The difficulty with this site is that it is neither greasy nor purely polar. Arginine and lysine side chains stand among glutamine, asparagine and serine, with a few hydrophobic residues (tryptophan, valine, proline, methionine) exposed between them. A binder has to answer the positive charges, satisfy the polar groups and still find enough nonpolar surface to hold on to.

The target was a transcriptional regulator with an XRE-family helix-turn-helix domain, from Pedobacter. Structures and binding outcomes alike were computed from predicted models, not measured at the bench, so whether any of these designs really binds is unknown.

Target sequence: MIEMQIISKKIQYLRQQKRWNQSILAEKLKLSVPAVSKIETGMTDINMSRLMQIAEIFEVTLMELLSTDEQYMPSAAYQEAGAIRAKLMLREDEITQLQKKLIDLYEVCRKGLL

Starting binder sequence: MSEDELFERNDELSTEIVYAAENGESPEVLAELLAEYRRVARELGESTDSVEAMSEEVIEALEESGGDPEEFRELLAAN

This is the structural model for those sequences.
Amino acid sequence: MIEMQIISKKIQYLRQQKRWNQSILAEKLKLSVPAVSKIETGMTDINMSRLMQIAEIFEVTLMELLSTDEQYMPSAAYQEAGAIRAKLMLREDEITQLQKKLIDLYEVCRKGLL
Amino acid sequence: MSEDELFERNDELSTEIVYAAENGESPEVLAELLAEYRRVARELGESTDSVEAMSEEVIEALEESGGDPEEFRELLAAN
Repeated sequence: MIEMQIISKKIQYLRQQKRWNQSILAEKLKLSVPAVSKIETGMTDINMSRLMQIAEIFEVTLMELLSTDEQYMPSAAYQEAGAIRAKLMLREDEITQLQKKLIDLYEVCRKGLL
Repeated sequence: MSEDELFERNDELSTEIVYAAENGESPEVLAELLAEYRRVARELGESTDSVEAMSEEVIEALEESGGDPEEFRELLAAN
């Protein structure tokens, strides 16, 4: 159902907030990593017993986990800001590499003048 | 790659592999995804258990769809 997809994304969000990879959640649930991935993508139905386990692990009530309130979904702007930060980090590394090349070229030019 | 970028990439690859396997993608596509997943998991310091579990999922999906799991194994080993 559509609500299950929202719950699946909320489970992924809660895991990411803990900075757990899927292996950690899999160990806590006694599942395989592929099984956790299917839960988080909505490819498999989640029974009530499993939802109760997940709620306990993330220390939320079952009602909080089952809520379809949009507050639990990351905004597009927040996700876009993360992508921009990643691009900035790559650009800073490129600038550093170019600065090293300029220093090397300057030294070659100095030796040629001498 | 930063730890945050590796973490995000690991999640993306996990999702892509499961979807690709369920949609009957070729052993070549699946092996490429699995090889990258293995590389990212190693950089994150994960045990090989997650890579083995994901590989078994892919092999099972290939067997169910009539694909070639031996081709997948060979391609993954070449990476």

In the starting model, the binder's helix 1 did much of the work. Its Asp4 and Asp11 formed salt bridges with the target's Arg19 and Arg15, Phe7 lay against Gln16, Arg19, Trp20 and Asn21, and Ser14 hydrogen-bonded to Gln22 and Ser37. Further along, Val18, Tyr19 and Glu22 reached Lys38, Thr41 and Met43. The binder's helix 3 covered the target's Val33 and Pro34, with Glu57 paired to Lys38. This design was the first reference.

## Variant 1: Glu3 to Asp, Met54 to Gln

Glu3, in helix 1, had no steady contact with the target. Met54, in helix 3, rested on the target's Pro34. With both replacements made, the variant was predicted to bind far more weakly, and the reference stayed. The model did not settle on a trustworthy placement, so no new contacts can be read. One plausible reason is that a polar amide suits the proline surface less well than methionine, though the two replacements were not separated.

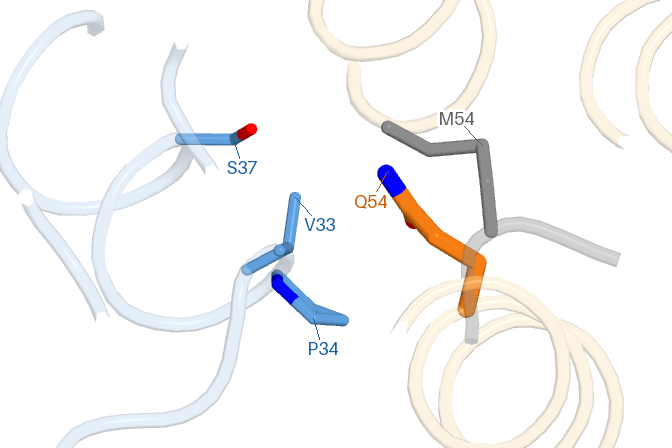
Close-up of Met54 to Gln, with the old side chain in gray, the new one in orange and target residues Val33, Pro34 and Ser37 in blue. The close-ups each come from a single predicted structure, whose polar contacts are dashed; the description keeps to bonds found in a majority of the models.

## Variant 2: Tyr37 to Ala, Glu57 to Phe

Tyr37, in helix 2, only grazed the target's Val33. Glu57, in helix 3, lay on Pro34 and formed a salt bridge with Lys38. This pair was predicted to be strongly deleterious, so the reference was unchanged. Again the binder could not be placed reliably. Phenylalanine cannot pair with a lysine's charge, which may explain part of the loss, but the share due to Tyr37 is unknown.

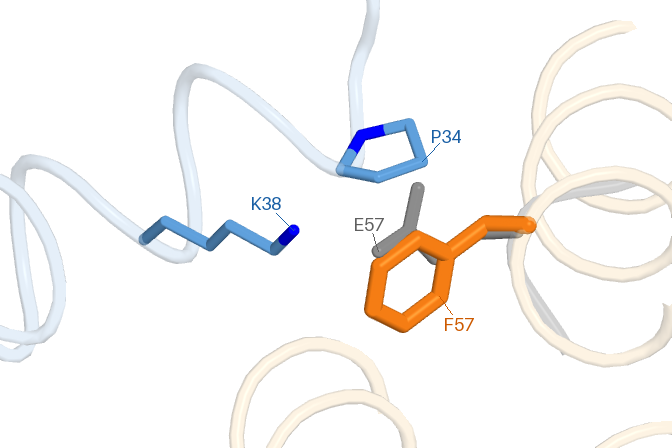
Close-up of Glu57 to Phe, the variant laid onto the earlier design's pose, with target residues Pro34 and Lys38.

## Variant 3: Glu46 to Ile, Ala53 to Glu

Glu46, in a loop, hydrogen-bonded to the target's Asn21 and packed against it. Ala53, in helix 3, touched Pro34. The double replacement was predicted to bind more tightly and became the new reference. Ile46 kept its packing on Asn21 without the hydrogen bond. Glu53 covered Ser32 and Pro34, and its side chain hydrogen-bonded to the backbone of Val33. Tyr19 lost its packing on Thr41. The longer, polar side chain at 53 probably helped by reaching more of the target, but the effect of Ile46 was not isolated.

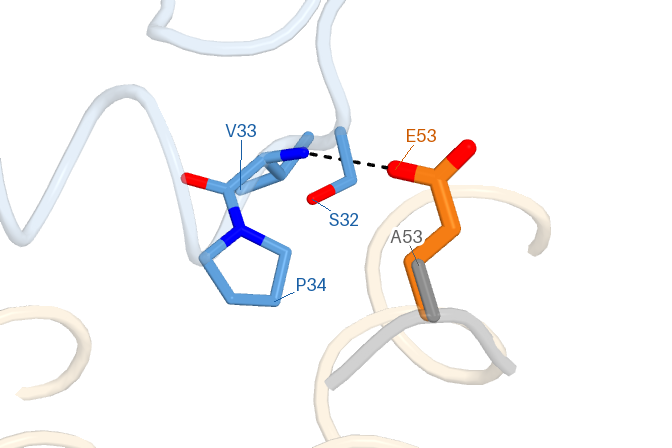
Close-up of Ala53 to Glu, with target residues Ser32, Val33 and Pro34.

## Variant 4: Phe7 to Trp

Phe7, in helix 1, sat against the target's Gln16, Arg19, Trp20 and Asn21. Its replacement by the larger tryptophan was predicted to bind far more weakly, and the reference was kept. The binder shifted in the model, leaving Trp7 in contact with Asn21 alone, while Ile46 lost its own packing there. The likely reason is size: the extra bulk did not seem to fit where phenylalanine had.

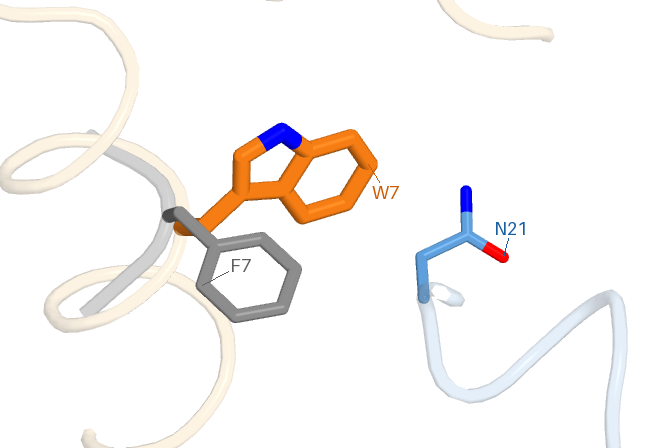
Close-up of Phe7 to Trp, the old binder laid onto the new pose, with target residue Asn21.

## Variant 5: Asp11 to Ala, Tyr19 to Glu

Both positions are in helix 1. Asp11 formed a salt bridge with the target's Arg15 and a hydrogen bond to Gln16, while Tyr19 in the current reference made only slight contact with Met43. Together the replacements were predicted to be strongly deleterious, and the reference stood. No dependable placement emerged. Alanine cannot answer the charge of Arg15, a reasonable suspect, though Glu19 may have contributed too.

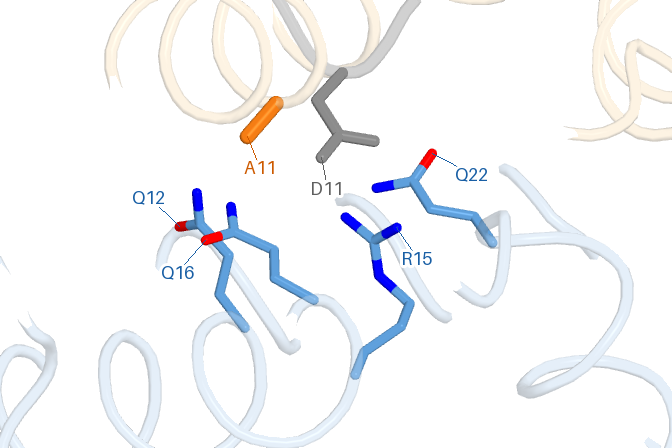
Close-up of Asp11 to Ala, with target residues Gln12, Arg15, Gln16 and Gln22.

## Variant 6: Phe7 to Tyr

Here Phe7, still touching Gln16, Arg19, Trp20 and Asn21 of the target, gained only a hydroxyl group. The variant was predicted to bind more weakly, a plain loss but a smaller one than with tryptophan, and the reference was retained. Tyr7 kept contact with Asn21 only. The added polar group may have been poorly accommodated in a spot that suited a purely nonpolar ring.

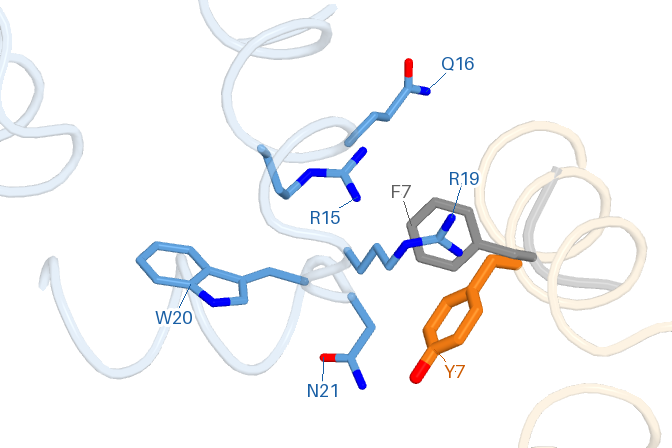
Close-up of Phe7 to Tyr, with target residues Arg15, Gln16, Arg19, Trp20 and Asn21.

## Variant 7: Glu8 to Tyr, Met54 to Phe

Glu8, in helix 1, had no steady contact with the target, and Met54, in helix 3, packed on Pro34. This combination was predicted to be beneficial, and it replaced the reference. Tyr8 now lay against the target's Gln16, and Phe54 covered both Val33 and Pro34. More nonpolar contact from the two aromatic rings is the likely reason, with no way to divide the gain between them.

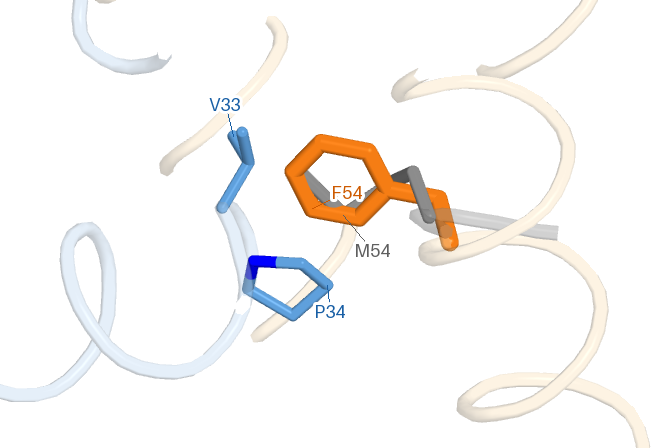
Close-up of Met54 to Phe, with target residues Val33 and Pro34.

## Variant 8: Asp4 to Thr, Asp11 to Ile

These helix 1 aspartates held the salt bridges to the target's Arg19 (from Asp4) and Arg15 (from Asp11), and Asp11 also hydrogen-bonded to Gln16. Without them, the variant was predicted to bind far more weakly, so nothing was carried forward. The model gave no reliable position for the binder. Two arginines probably lost their charge partners at once, and which loss mattered more cannot be told.

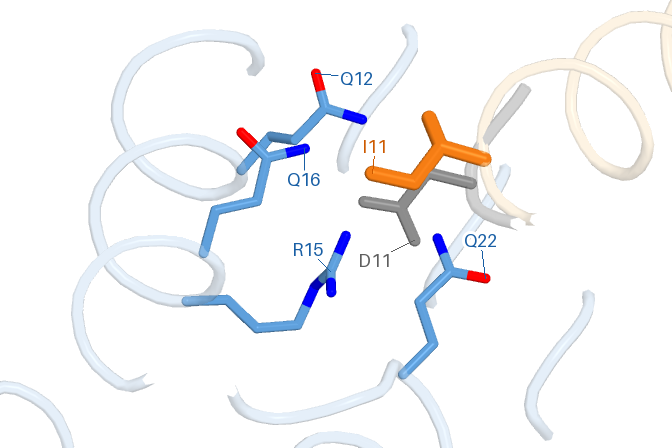
Close-up of Asp11 to Ile, the variant laid onto the earlier design's pose, with target residues Gln12, Arg15, Gln16 and Gln22.

## Variant 9: Ala78 to Gln

Ala78, in helix 4 near the end of the chain, had no steady contact with the target. Its replacement was predicted to be neutral, and the reference was left as it was. Gln78 made no steady contact either, which probably explains why so little changed.

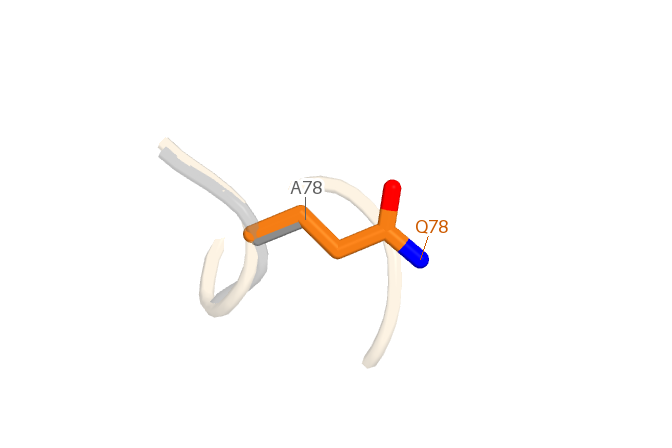
Close-up of Ala78 to Gln, the old binder laid onto the new pose, with no target residue close enough to be drawn.

## Variant 10: Val18 to Phe, Glu57 to Asp

Val18, in helix 1, packed on the target's Lys38 and Met43. Glu57, in helix 3, touched Pro34 and paired with Lys38. The two replacements were together predicted to be strongly deleterious, and the reference held. Phe18 touched the same two residues, and Asp57 kept the salt bridge but lost Pro34, while the whole binder shifted. A bulkier ring at 18 and a shorter acid at 57 could each have disturbed the fit. The pair does not show which did.

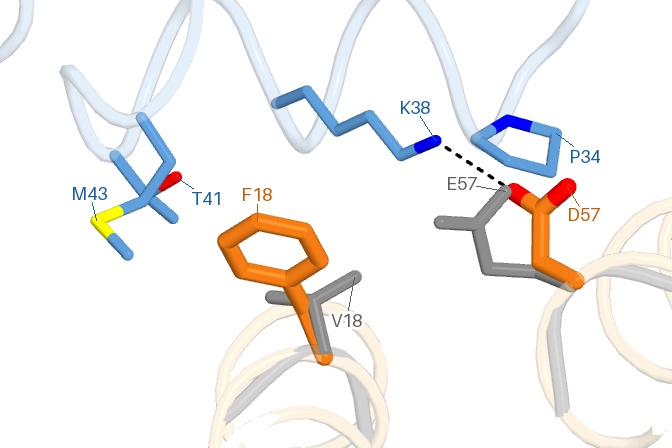
Close-up of Val18 to Phe and Glu57 to Asp, the old binder laid onto the new pose, with target residues Pro34, Lys38, Thr41 and Met43.

## Variant 11: Ser14 to His

Ser14, in helix 1, hydrogen-bonded to the target's Gln22 and Ser37, with a further hydrogen bond to Ser37 from its own backbone. Histidine in its place was predicted to bind far more weakly, and the reference remained. His14 still hydrogen-bonded to Gln22 and packed on it, but both links to Ser37 were gone, as was Glu57's packing on Pro34. The larger ring probably could not sit as close to the target as serine did.

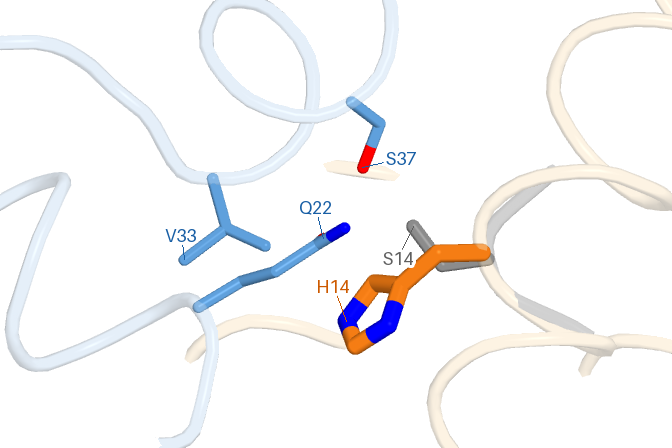
Close-up of Ser14 to His, with target residues Gln22, Val33 and Ser37.

## Variant 12: Glu53 to Gln

Glu53, in helix 3, packed on the target's Ser32 and Pro34 and hydrogen-bonded through its side chain to the backbone of Val33. Exchanging acid for amide was predicted to be neutral, so the reference was not changed. Gln53 reproduced every one of those contacts. The negative charge itself therefore seems to matter little here, compared with length and the ability to hydrogen-bond.

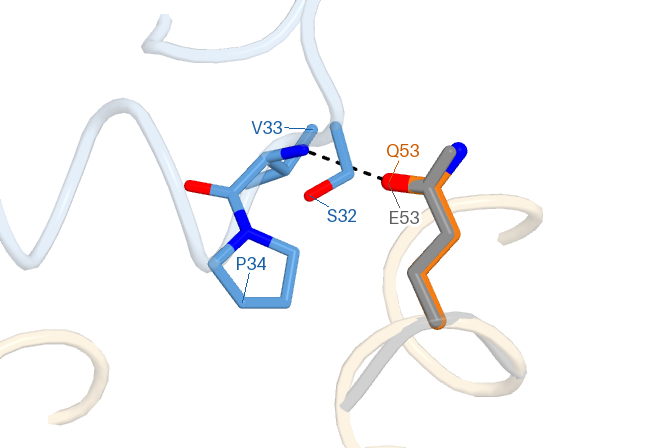
Close-up of Glu53 to Gln, the old binder laid onto the new pose, with target residues Ser32, Val33 and Pro34.

## Variant 13: Phe7 to Tyr, Val18 to Ala

In the current reference, Phe7 packed on the target's Gln16, Arg19 and Trp20, and Val18 on Lys38 and Met43. The double replacement was predicted to bind far more weakly, and the reference survived. Tyr7 kept its packing and added hydrogen bonds to Arg15 and to the backbone of Trp20. Ala18, however, touched only Met43, and Ser14 lost its hydrogen bond to Ser37. The smaller alanine probably gave up useful nonpolar contact, but Tyr7 cannot be cleared of blame.

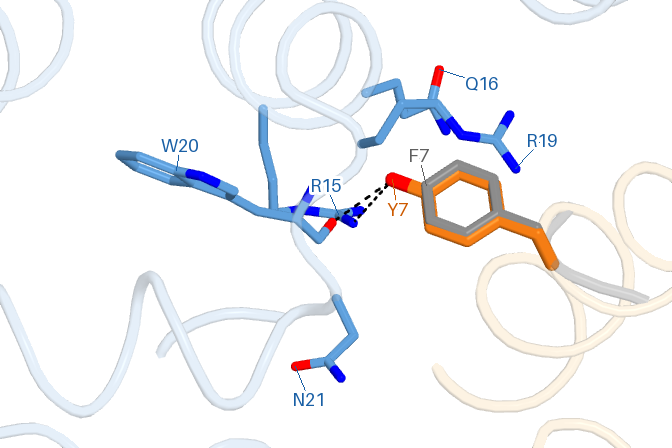
Close-up of Phe7 to Tyr, the old binder laid onto the new pose, with target residues Arg15, Gln16, Arg19, Trp20 and Asn21.

## Variant 14: Ser14 to Leu

Ser14 still held its hydrogen bonds to the target's Gln22 and Ser37. Leucine was predicted to be strongly deleterious here, leaving the reference in place. Leu14 merely packed on Gln22. Tyr19 gained a hydrogen bond to the backbone of Thr41, while Val18 lost Lys38. A nonpolar side chain cannot replace serine's hydrogen bonds, the likeliest cause.

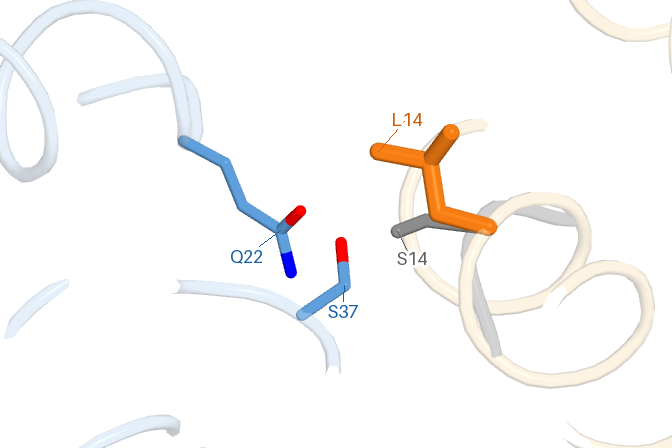
Close-up of Ser14 to Leu, the old binder laid onto the new pose, with target residues Gln22 and Ser37.

## Variant 15: Tyr8 to Lys

Tyr8, in helix 1, packed on the target's Gln16. The variant with lysine was predicted to bind more weakly, and the reference was kept. Lys8 made no steady contact with the target, so the loss of the aromatic ring's packing is the probable reason.

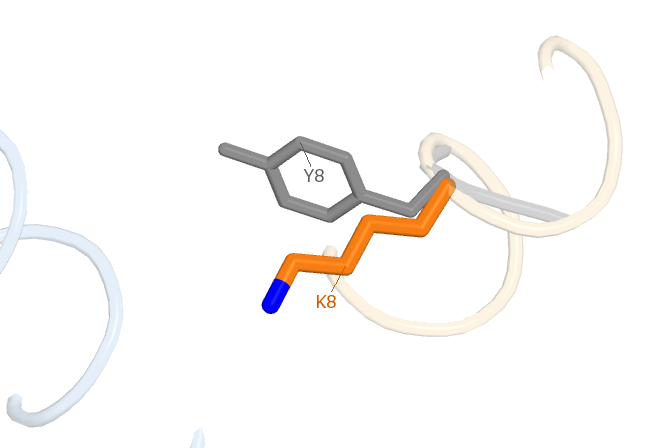
Close-up of Tyr8 to Lys, the old binder laid onto the new pose, with no target residue close enough to be drawn.

## Variant 16: Thr15 to Ala

Thr15, in helix 1, packed on the target's Thr41. Trimming it to alanine was predicted to be beneficial, and this variant became the reference. Ala15 itself made only faint contact with Ser37 and Thr41, but Val18 now packed on Ser37 as well. The smaller side chain may have let its neighbor fit better against the target.

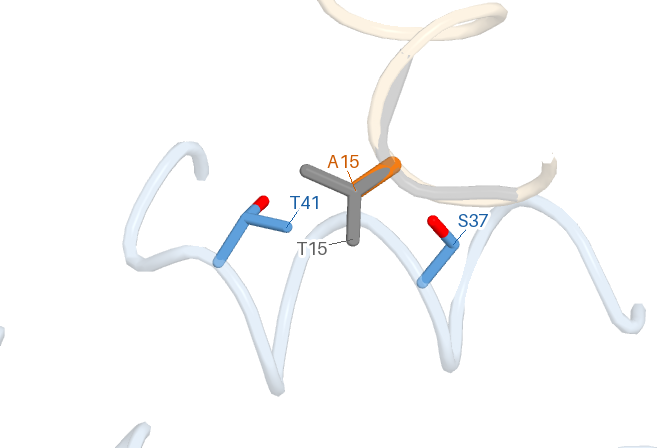
Close-up of Thr15 to Ala, the old binder laid onto the new pose, with target residues Ser37 and Thr41.

## The final design

The last reference was the best design overall, predicted to bind far more tightly than the starting one. It carried Tyr8, Ala15, Ile46, Glu53 and Phe54.

Final binder sequence: MSEDELFYRNDELSAEIVYAAENGESPEVLAELLAEYRRVARELGISTDSVEEFSEEVIEALEESGGDPEEFRELLAAN

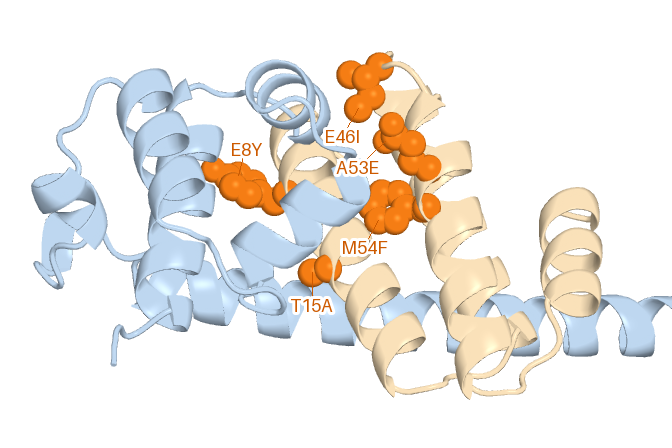
The whole final complex, with the target in pale blue, the binder in pale orange and the side chains that differ from the start as orange spheres.

## What this target wants from a binder

The predictions favor a helix 1 that meets the target's arginines with acids: Asp4 for Arg19 and Asp11 for Arg15. Both were only replaced in pairs, so their separate weights remain open. Between them, position 7 wants phenylalanine. Tyrosine alone was predicted to be worse and tryptophan much worse. Position 8 favors tyrosine over lysine, though its advantage over the original glutamate was never isolated.

Position 14 wants a small, hydrogen-bonding serine, since both bulkier replacements lost contact with Ser37 and were predicted to bind far more weakly. Alanine is preferred to threonine at 15. Valine looks well sized at 18, but both alternatives were tested alongside other replacements.

On helix 3, the predictions favor a long polar side chain at 53, where glutamate and glutamine were equivalent, and a nonpolar one at 54 over Val33 and Pro34. Glutamate at 57, facing Lys38 and Pro34, is the cautious choice, with the evidence again coming from pairs. Ile46 arrived with Glu53, so its own value is uncertain, while position 78 appears free to vary.

What to avoid is extra bulk at 7 or 14, and, more tentatively, the loss of the acids facing Arg15, Arg19 and Lys38. New contacts alone are no guarantee: Tyr7 gained hydrogen bonds in a variant still predicted to be much weaker.